# Antibody Fv design against a disease resistance R13L4/SHOC-2-like LRR domain-containing protein

Target, from Eumetazoa (possibly one domain of the protein): MSKSLKKIVEESREKNQPEVDMCDRGISNMLDVPGLFTLSHITQLVLSHNKLTTVPANIADLRNIEVLNFFNNQIEELPTQISSLQKLKHLNLGMNRLNTLPRGFGSLPALEVLDLTYNNLNENSLPGNFFYLTTLRALYLSDNDFEILPPDIGKLTKLQIVSNLSKFLENQFTFAMLVGIESSQFEK

Starting Fv, with each chain numbered sequentially: VH: EVQLVESGGGLVQPGGSLRLSCAASGFTLSDYDIHWVRQAPGKGLEWVASILARGGSTSYADSVKGRFTISADTSKNTAYLQMNSLRAEDTAVYYCARESDGGVGSYSSKFYWGQGTLVTVSS VL: DIQMTQSPSSLSASVGDRVTITCRASQSIFDYLAWYQQKPGKAPKLLIYSASSLQSGVPSRFSGSRSGTDFTLTISSLQPEDFATYYCQQDLSLPLTFGQGTKVEIK

Backbone model:
């Protein structure tokens, strides 16, 4: 934590380090981190506990990224370009200010874990193609504004973990998964 | 320096109550998920309870559900485990732990542990 | 719930030996696995996080690897201070679950 952000970027470039940790650095704008988006080799970027309000479209330049951690920021929206990240498997957006996800979010081809805990999402906040995230195995939705779950969540048949739901929402999830399994069988 | 210091352990009779404290320093406790994990003498580690960041959802192991309550006091930077209706099988060292980079489901599975406090439940 | 099955439960080894401990998850946990060392009367000490990443200050003789749901902790050349009990832990979901432990004893 004592190294400058510039030094962290330079070391990653020089040593081809795949993991970059910039946790708790008071970062309010990713574009103020010199050379961050030139690190096309990195697979993991941690920006937890910062002051981000947005994520720039330049996020798409991190073509090899597998893990993005934005936990505990002030992010209000994501760029549509996030869906171009072909290798993204783990996305943590917990403790932010999201009230929607961008159009085309469901186009993420490899997403396995999505943490949306402690945002301002409700049943209308998910884009129409959200339920195309068929690789998704874990979804964290607690501490949002859901009163019901969209029934199409049952189309995410690989989901094994949906944590921190109210008892009512847990029952709706169980029912939606049963309906989704039956629908998938008929559509074959 | 990140530190977690547990206190409040001791000897208690079956059916009794005890409140454990986890005092945090070097970080703001409410920004992180906090866990209680226990270890009976000569046994392995067992998760007991969690409270999510900023006073979010709480979760409990089936063995303690209805008897234990996890909470946090942000003004004192301290988490608590209220233990009621104690049983002999609750005898253990109780550890407080903090998640490093985010809640459960964070890719970086780094925990910072306290040193533990011993709870002995016997007549 | 995700069960972590750790083996062996104990082993005896000599200083300089290569030691391998395995942990199997009952379902995919990706790389959400940590390895801990624990000595009597002490809190667990983190060795490996994210299945294969070495914690700062931990000697390079410790390494972790993953193949599917099978995870391995390796000590390449056992040292006298490595005689301890080792645990794996998943952090993908609640309840957090641990392996049963592997006690490494001097031969």
């Amino acid at each position: 934590m004592s190294k400058s952000l510039k030094k962290i970027v330079e070391e990653s470039r020089e040593k081809n380090q795949p993991e970059v940790d910039m946790c708790d650095r008071g970062i309010s704008n990713m574009l103020d981190v010199p050379g961050l988006f030139t690190l096309s080799h990195i697979t993991q970027l941690v920006l937890s506990h910062n002051k981000l309000t947005t994520v720039p479209a330049n996020i798409a330049d991190l073509r090899n990224i597998e893990v993005l951690n934005f936990f505990n920021n002030q992010i209000e929206e994501l760029p549509t370009q996030i869906s171009s990240l072909q290798k993204l498997k783990h996305l943590n957006l917990g403790m932010n200010r999201l009230n929607t996800l961008p159009r085309g979010f469901g186009s993420l081809p490899a997403l396995e874990v999505l943490d949306l805990t402690y945002n301002n999402l409700n049943e209308n906040s998910l884009p129409g193609n959200f339920f195309y995230l068929t690789t998704l195995r874990a979804l964290y939705l607690s501490d949002n504004d859901f009163e019901i779950l969209p029934p199409d969540i049952g189309k995410l048949t690989k989901l094994q973990i949906v944590s921190n739901l109210s008892k009512f929402l847990e029952n709706q999830f169980t029912f939606a998964m049963l309906v989704g399994i039956e629908s998938s069988q008929f559509e074959k | 320096e990140v530190q977690l210091v547990e206190s409040g352990g001791g000897l208690v009779q079956p059916g009794g109550s005890l409140r454990l404290s986890c005092a945090a320093s070097g970080f703001t406790l409410s920004d992180y998920d906090i866990h209680w994990v226990r270890q009976a003498p000569g046994k392995g580690l067992e998760w007991v309870a969690s409270i999510l960041a900023r006073g979010g959802s709480t979760s409990y192991a089936d063995s303690v559900k209805g008897r234990f309550t996890i909470s946090a006091d942000t003004s004192k930077n301290t988490a608590y485990l209220q233990m009621n209706s104690l049983r002999a099988e609750d005898t253990a060292v109780y550890y407080c732990a903090r998640e490093s980079d985010g809640g459960v489901g964070s890719y970086s599975s780094k925990f910072y542990w306290g040193q533990g406090t011993l709870v002995t439940v016997s007549s | 719930d995700i069960q972590m099955t750790q083996s062996p439960s104990s082993l005896s080894a000599s200083v300089g030996d290569r030691v391998t401990i395995t942990c199997r998850a009952s379902q995919s946990i990706f790389d959400y696995l940590a390895w801990y060392q624990q000595k009597p009367g002490k809190a667990p000490k983190l060795l490996i996080y994210s299945a294969s990443s070495l914690q700062s200050g931990v000697p390079s003789r410790f390494s972790g690897s993953r193949s599917g749901t099978d995870f391995t902790l390796t000590i390449s050349s056992l040292q006298p201070e490595d005689f301890a009990t080792y645990y794996c832990q998943q952090d993908l979901s609640l309840p957090l679950t641990f392996g049963q432990g592997t006690k490494v004893e001097i031969k």

All structures and binding effects described here were predicted computationally, and none was measured.

Candidate 1. The light-chain mutation S28D raised computed binding over the starting design. In CDR-L1, the serine had only grazed target R137 and Q160, whereas the aspartate formed a salt bridge with R137. Placing a negative charge beside this arginine probably accounted for the gain, although heavy-chain D101 also came to rest against target C23. This candidate became the reference.

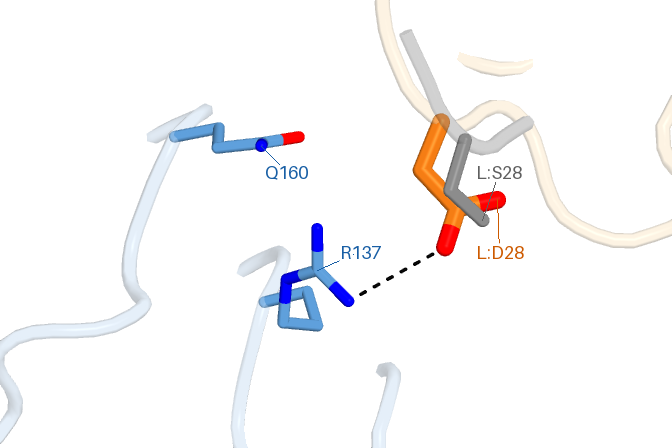
Light-chain S28D beside target R137 and Q160, with the old side chain in gray, the new one in orange and target residues in blue. Each close-up shows one of several predicted models, with close polar atoms joined by dashes; a bond that most other predictions lack is treated as absent in the text.

Candidate 2. With light-chain F30L, computed binding went up sharply. The CDR-L1 phenylalanine had packed against target H90, E112, V113 and R137, and the leucine reached them only lightly. Heavy-chain D101 also left target C23. The contacts alone did not explain the gain, but a rigid aromatic ring may have been too bulky for this largely polar patch. The mutation was kept.

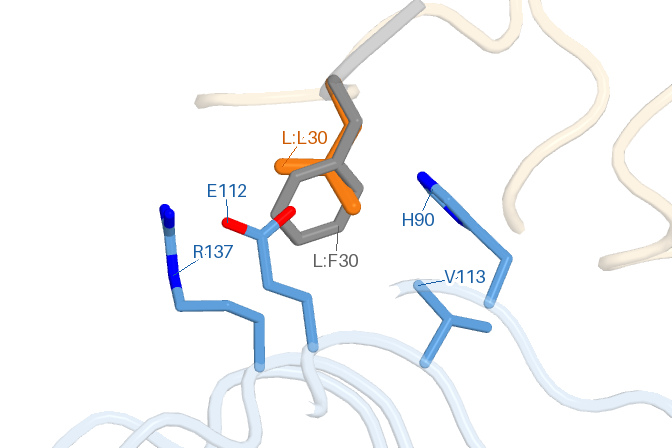
Light-chain F30L with target H90, E112, V113 and R137.

Candidate 3. Heavy-chain S57N lowered computed binding. The CDR-H2 serine had made side-chain and backbone hydrogen bonds with target D143, while the asparagine merely brushed S142, D143 and N164. The longer amide apparently could not reproduce the geometry of the short hydroxyl. The reference was unchanged.

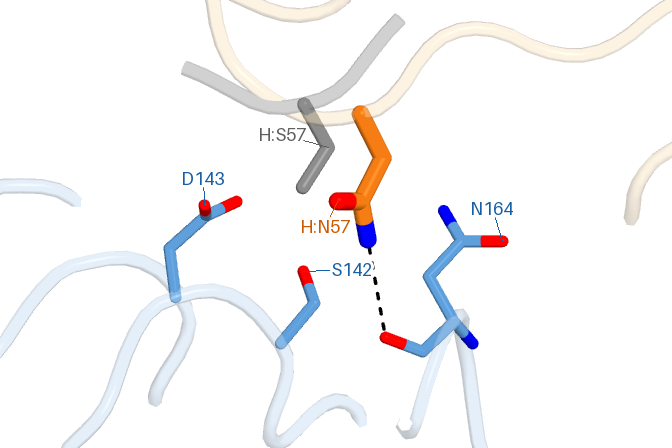
Heavy-chain S57N near target S142, D143 and N164.

Candidate 4. After heavy-chain G103S, computed binding went down. The CDR-H3 glycine had made only slight contact with target F71, and the serine packed against it and hydrogen-bonded to target D115. However, heavy-chain D101 lost its backbone hydrogen bond to target N69, while also moving away from the like-charged target D21. The added side chain may have disturbed the loop enough to outweigh its own contacts, and it was not retained.

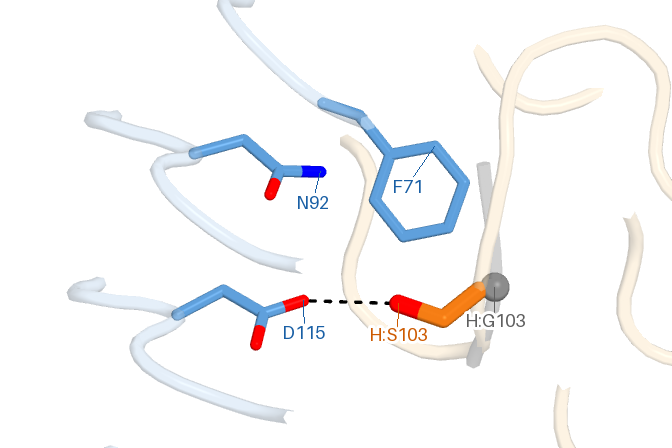
Heavy-chain G103S with target F71, N92 and D115.

Candidate 5. Heavy-chain D33S, R54K and Y107H together increased computed binding. Position 33 in CDR-H1 had no stable target contact before or after. In CDR-H2, the lysine preserved the arginine's packing on target M95 and Y118 but lost its hydrogen bond to N72. In CDR-H3, the histidine lay against target V67 and H90, as the tyrosine had.

Elsewhere, heavy-chain D101 gained a hydrogen bond to target S48 and no longer sat near D21, possibly relieving repulsion. Heavy-chain D31 met target N72, heavy-chain L52 replaced A53 against target M95, and heavy-chain S57 lost its backbone bond to target D143. No single mutation could be credited, and all three entered the reference.

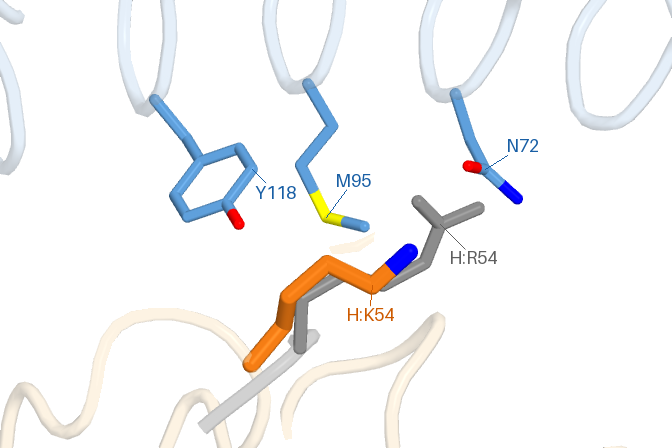
Heavy-chain R54K beside target N72, M95 and Y118.

Candidate 6. Combining heavy-chain D31S and G102R with light-chain D31S sent computed binding down steeply. Heavy-chain S31 hydrogen-bonded to target N72, where the aspartate had only packed. Heavy-chain R102 found no lasting partner in place of the glycine's faint contact with target F71, and light-chain S31 lost a similarly faint contact with target H90. The pose shifted, and heavy-chain H107 left target V67 and H90. A bulky arginine within CDR-H3 was a plausible cause, but it was not tested alone. The set was discarded.

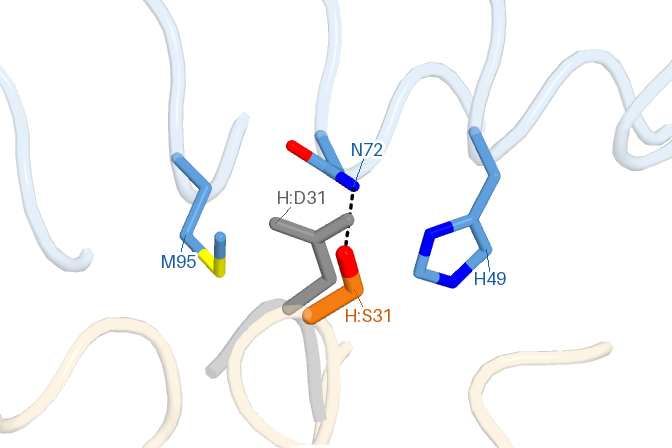
Heavy-chain D31S near target H49, N72 and M95.

Candidate 7. Heavy-chain G103S paired with S108A left computed binding essentially level. S103 again hydrogen-bonded to target D115, while the alanine, lacking a hydroxyl, gave up the bond that S108 had made to target Q44. These changes may have offset each other, although G103S alone had been unfavorable in an earlier background. The reference stayed in place.

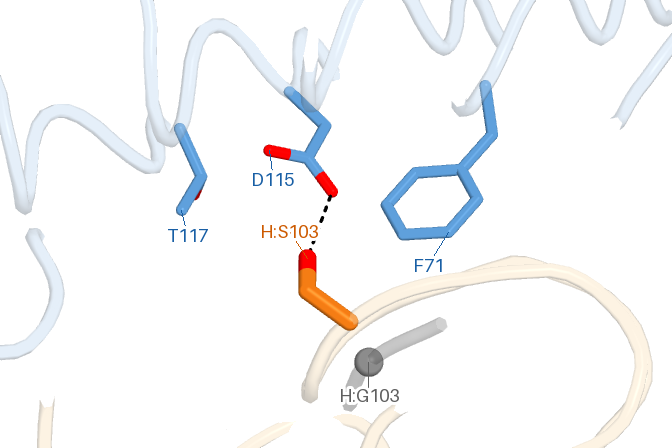
Heavy-chain G103S with target F71, D115 and T117.

Candidate 8. Computed binding rose with heavy-chain K54R and S100Q. The restored arginine regained its hydrogen bond to target N72 and still packed on M95 and Y118, consistent with a guanidinium group reaching further than a lysine amine. Q100 in CDR-H3 kept the serine's backbone hydrogen bond to target H49. Heavy-chain D101 added bonds to target H49 and N92, and heavy-chain L52 reached target Y118, while heavy-chain H107 left target V67 and H90. The richer hydrogen bonding probably helped, though the two mutations' contributions could not be separated. Both were carried forward.

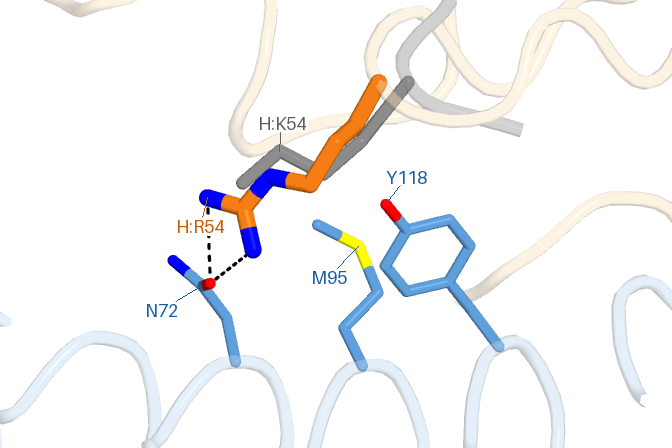
Heavy-chain K54R beside target N72, M95 and Y118.

Candidate 9. Heavy-chain R54K with light-chain D28F brought computed binding down. The lysine again lost the hydrogen bond to target N72. The phenylalanine packed against target R137 but could not replace the aspartate's salt bridge. Heavy-chain D101 and S106 also lost their bonds to target H49 and D115, respectively. Either mutation could have been responsible, and neither was kept.

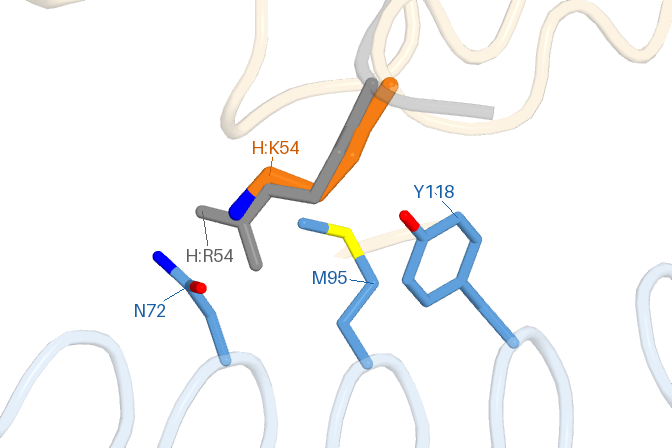
Heavy-chain R54K with target N72, M95 and Y118.

Candidate 10. Heavy-chain L52R caused a large drop in computed binding. The CDR-H2 leucine had sat against target M95 and Y118, whereas the arginine lay on T117 and the pose moved. Heavy-chain D101 lost its contacts with target H49 and F71, and heavy-chain S106 came off target Y140. A long, charged side chain seemed poorly suited to this hydrophobic spot, and the reference retained leucine.

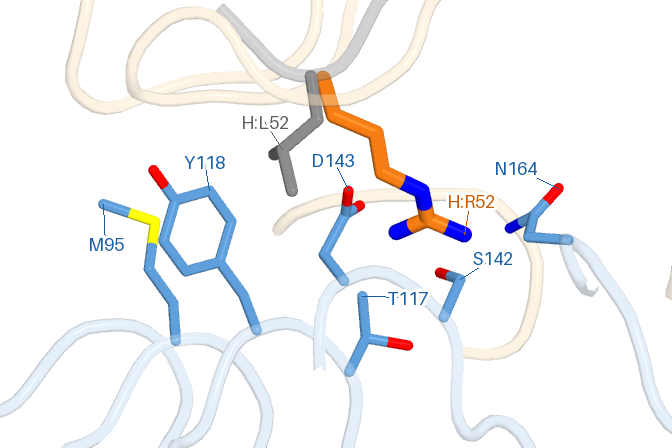
Heavy-chain L52R among target M95, T117, Y118, S142, D143 and N164.

Candidate 11. For heavy-chain G105W, computed binding fell markedly. The CDR-H3 glycine had just skimmed target Y140 and S163. The tryptophan packed against target N92, V113, D115 and Y140 and hydrogen-bonded to D115, but the pose shifted and heavy-chain S106 lost its hold on target D115 and Y140. The large ring appeared to win its contacts by displacing the existing fit. It was not adopted.

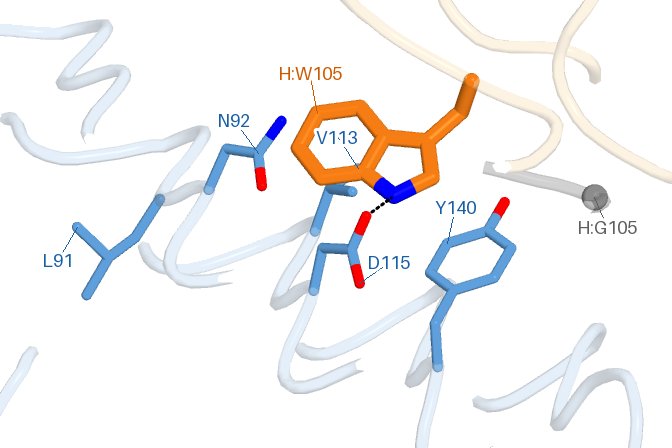
Heavy-chain G105W with target L91, N92, V113, D115 and Y140, with the old binder overlaid on the new pose.

Candidate 12. Heavy-chain R54G and G55F plus light-chain P95L greatly reduced computed binding. Removing the arginine eliminated its contacts with target N72, M95 and Y118. F55, replacing a glycine that had scarcely reached Y118, took over the packing but not the hydrogen bond. Light-chain position 95 in CDR-L3 had no steady target contact in either form. In the altered pose, heavy-chain Q100 and D101 lost their bonds to target H49, and D101 approached target D21 again. The cause could not be narrowed to one mutation, and the reference stood.

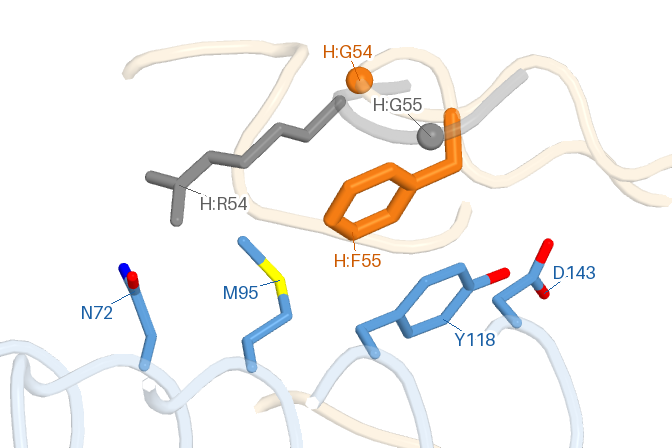
Heavy-chain G55F and R54G near target N72, M95, Y118 and D143.

Candidate 13. Computed binding went far down with heavy-chain G103D. Where the glycine had lightly touched target F71 and T117, the aspartate hydrogen-bonded to T117 but brought its negative charge close to target D115. Heavy-chain S106 lost its contacts with target D115 and Y140. Charge repulsion probably compounded the cost of a side chain here, where serine had also brought no benefit. Glycine was retained.

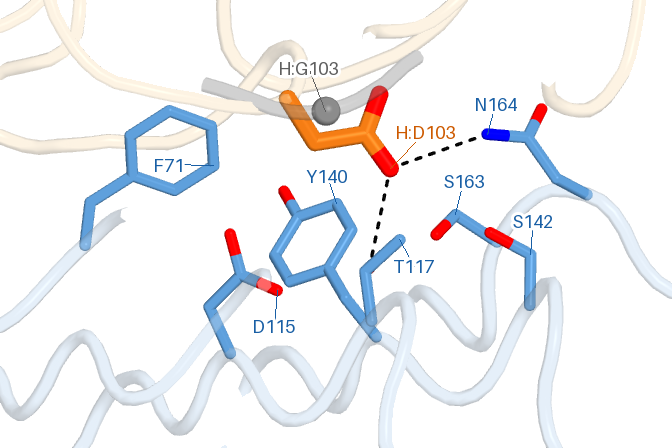
Heavy-chain G103D among target F71, D115, T117, Y140, S142, S163 and N164.

Candidate 14. Heavy-chain G105L cut computed binding substantially. The leucine packed on target Y140 more fully than the glycine had, but heavy-chain Q100 lost its bond to target H49, and heavy-chain D101 lost its bonds to target S48 and H49. Together with the tryptophan result, this suggested that the position needed glycine's small size or backbone freedom. The mutation was dropped.

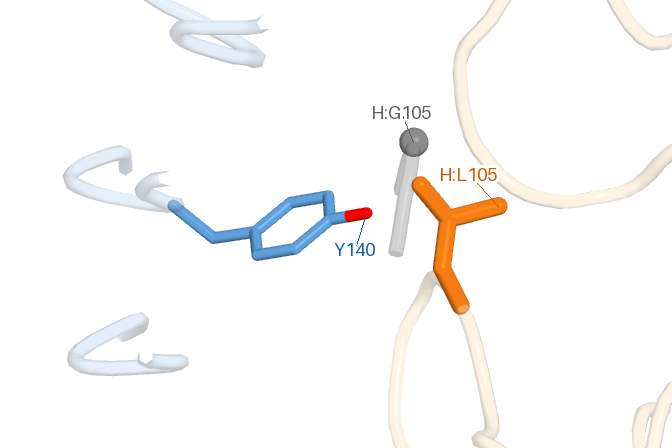
Heavy-chain G105L beside target Y140, with the old binder overlaid on the new pose.

Candidate 8 was the best design overall, with a confidently predicted interface and computed binding far above the start. It carried light-chain S28D and F30L and heavy-chain D33S, S100Q and Y107H, with heavy-chain position 54 back at arginine.

Final sequence: VH: EVQLVESGGGLVQPGGSLRLSCAASGFTLSDYSIHWVRQAPGKGLEWVASILARGGSTSYADSVKGRFTISADTSKNTAYLQMNSLRAEDTAVYYCAREQDGGVGSHSSKFYWGQGTLVTVSS VL: DIQMTQSPSSLSASVGDRVTITCRASQDILDYLAWYQQKPGKAPKLLIYSASSLQSGVPSRFSGSRSGTDFTLTISSLQPEDFATYYCQQDLSLPLTFGQGTKVEIK

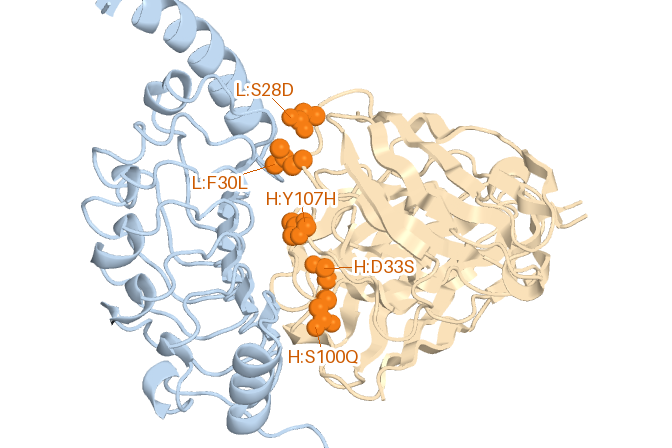
The final complex, with the target in pale blue, the binder in pale orange and side chains that differ from the start as orange spheres.

On the light chain, the predictions favored an acidic residue at position 28 facing target R137, and leucine over phenylalanine at 30. Light-chain Y32 supplied a hydrogen bond and packing at target H90, while light-chain L92 and S93 covered target I161, with the L92 backbone bonded to target Y140.

On the heavy chain, they favored hydrophobic L52 against target M95 and Y118, R54 packing there while bonding to target N72, and serine over asparagine at 57. CDR-H3 supplied a polar network, with the Q100 backbone bonded to target H49, D101 to target S48, H49, N69 and N92, and S106 to target D115. The predictions favored keeping glycine at heavy-chain 103 and 105, and avoiding arginine at 52, bulk at 105 and negative charge beside target D115. New contacts generally did not pay off when they came at the expense of this network.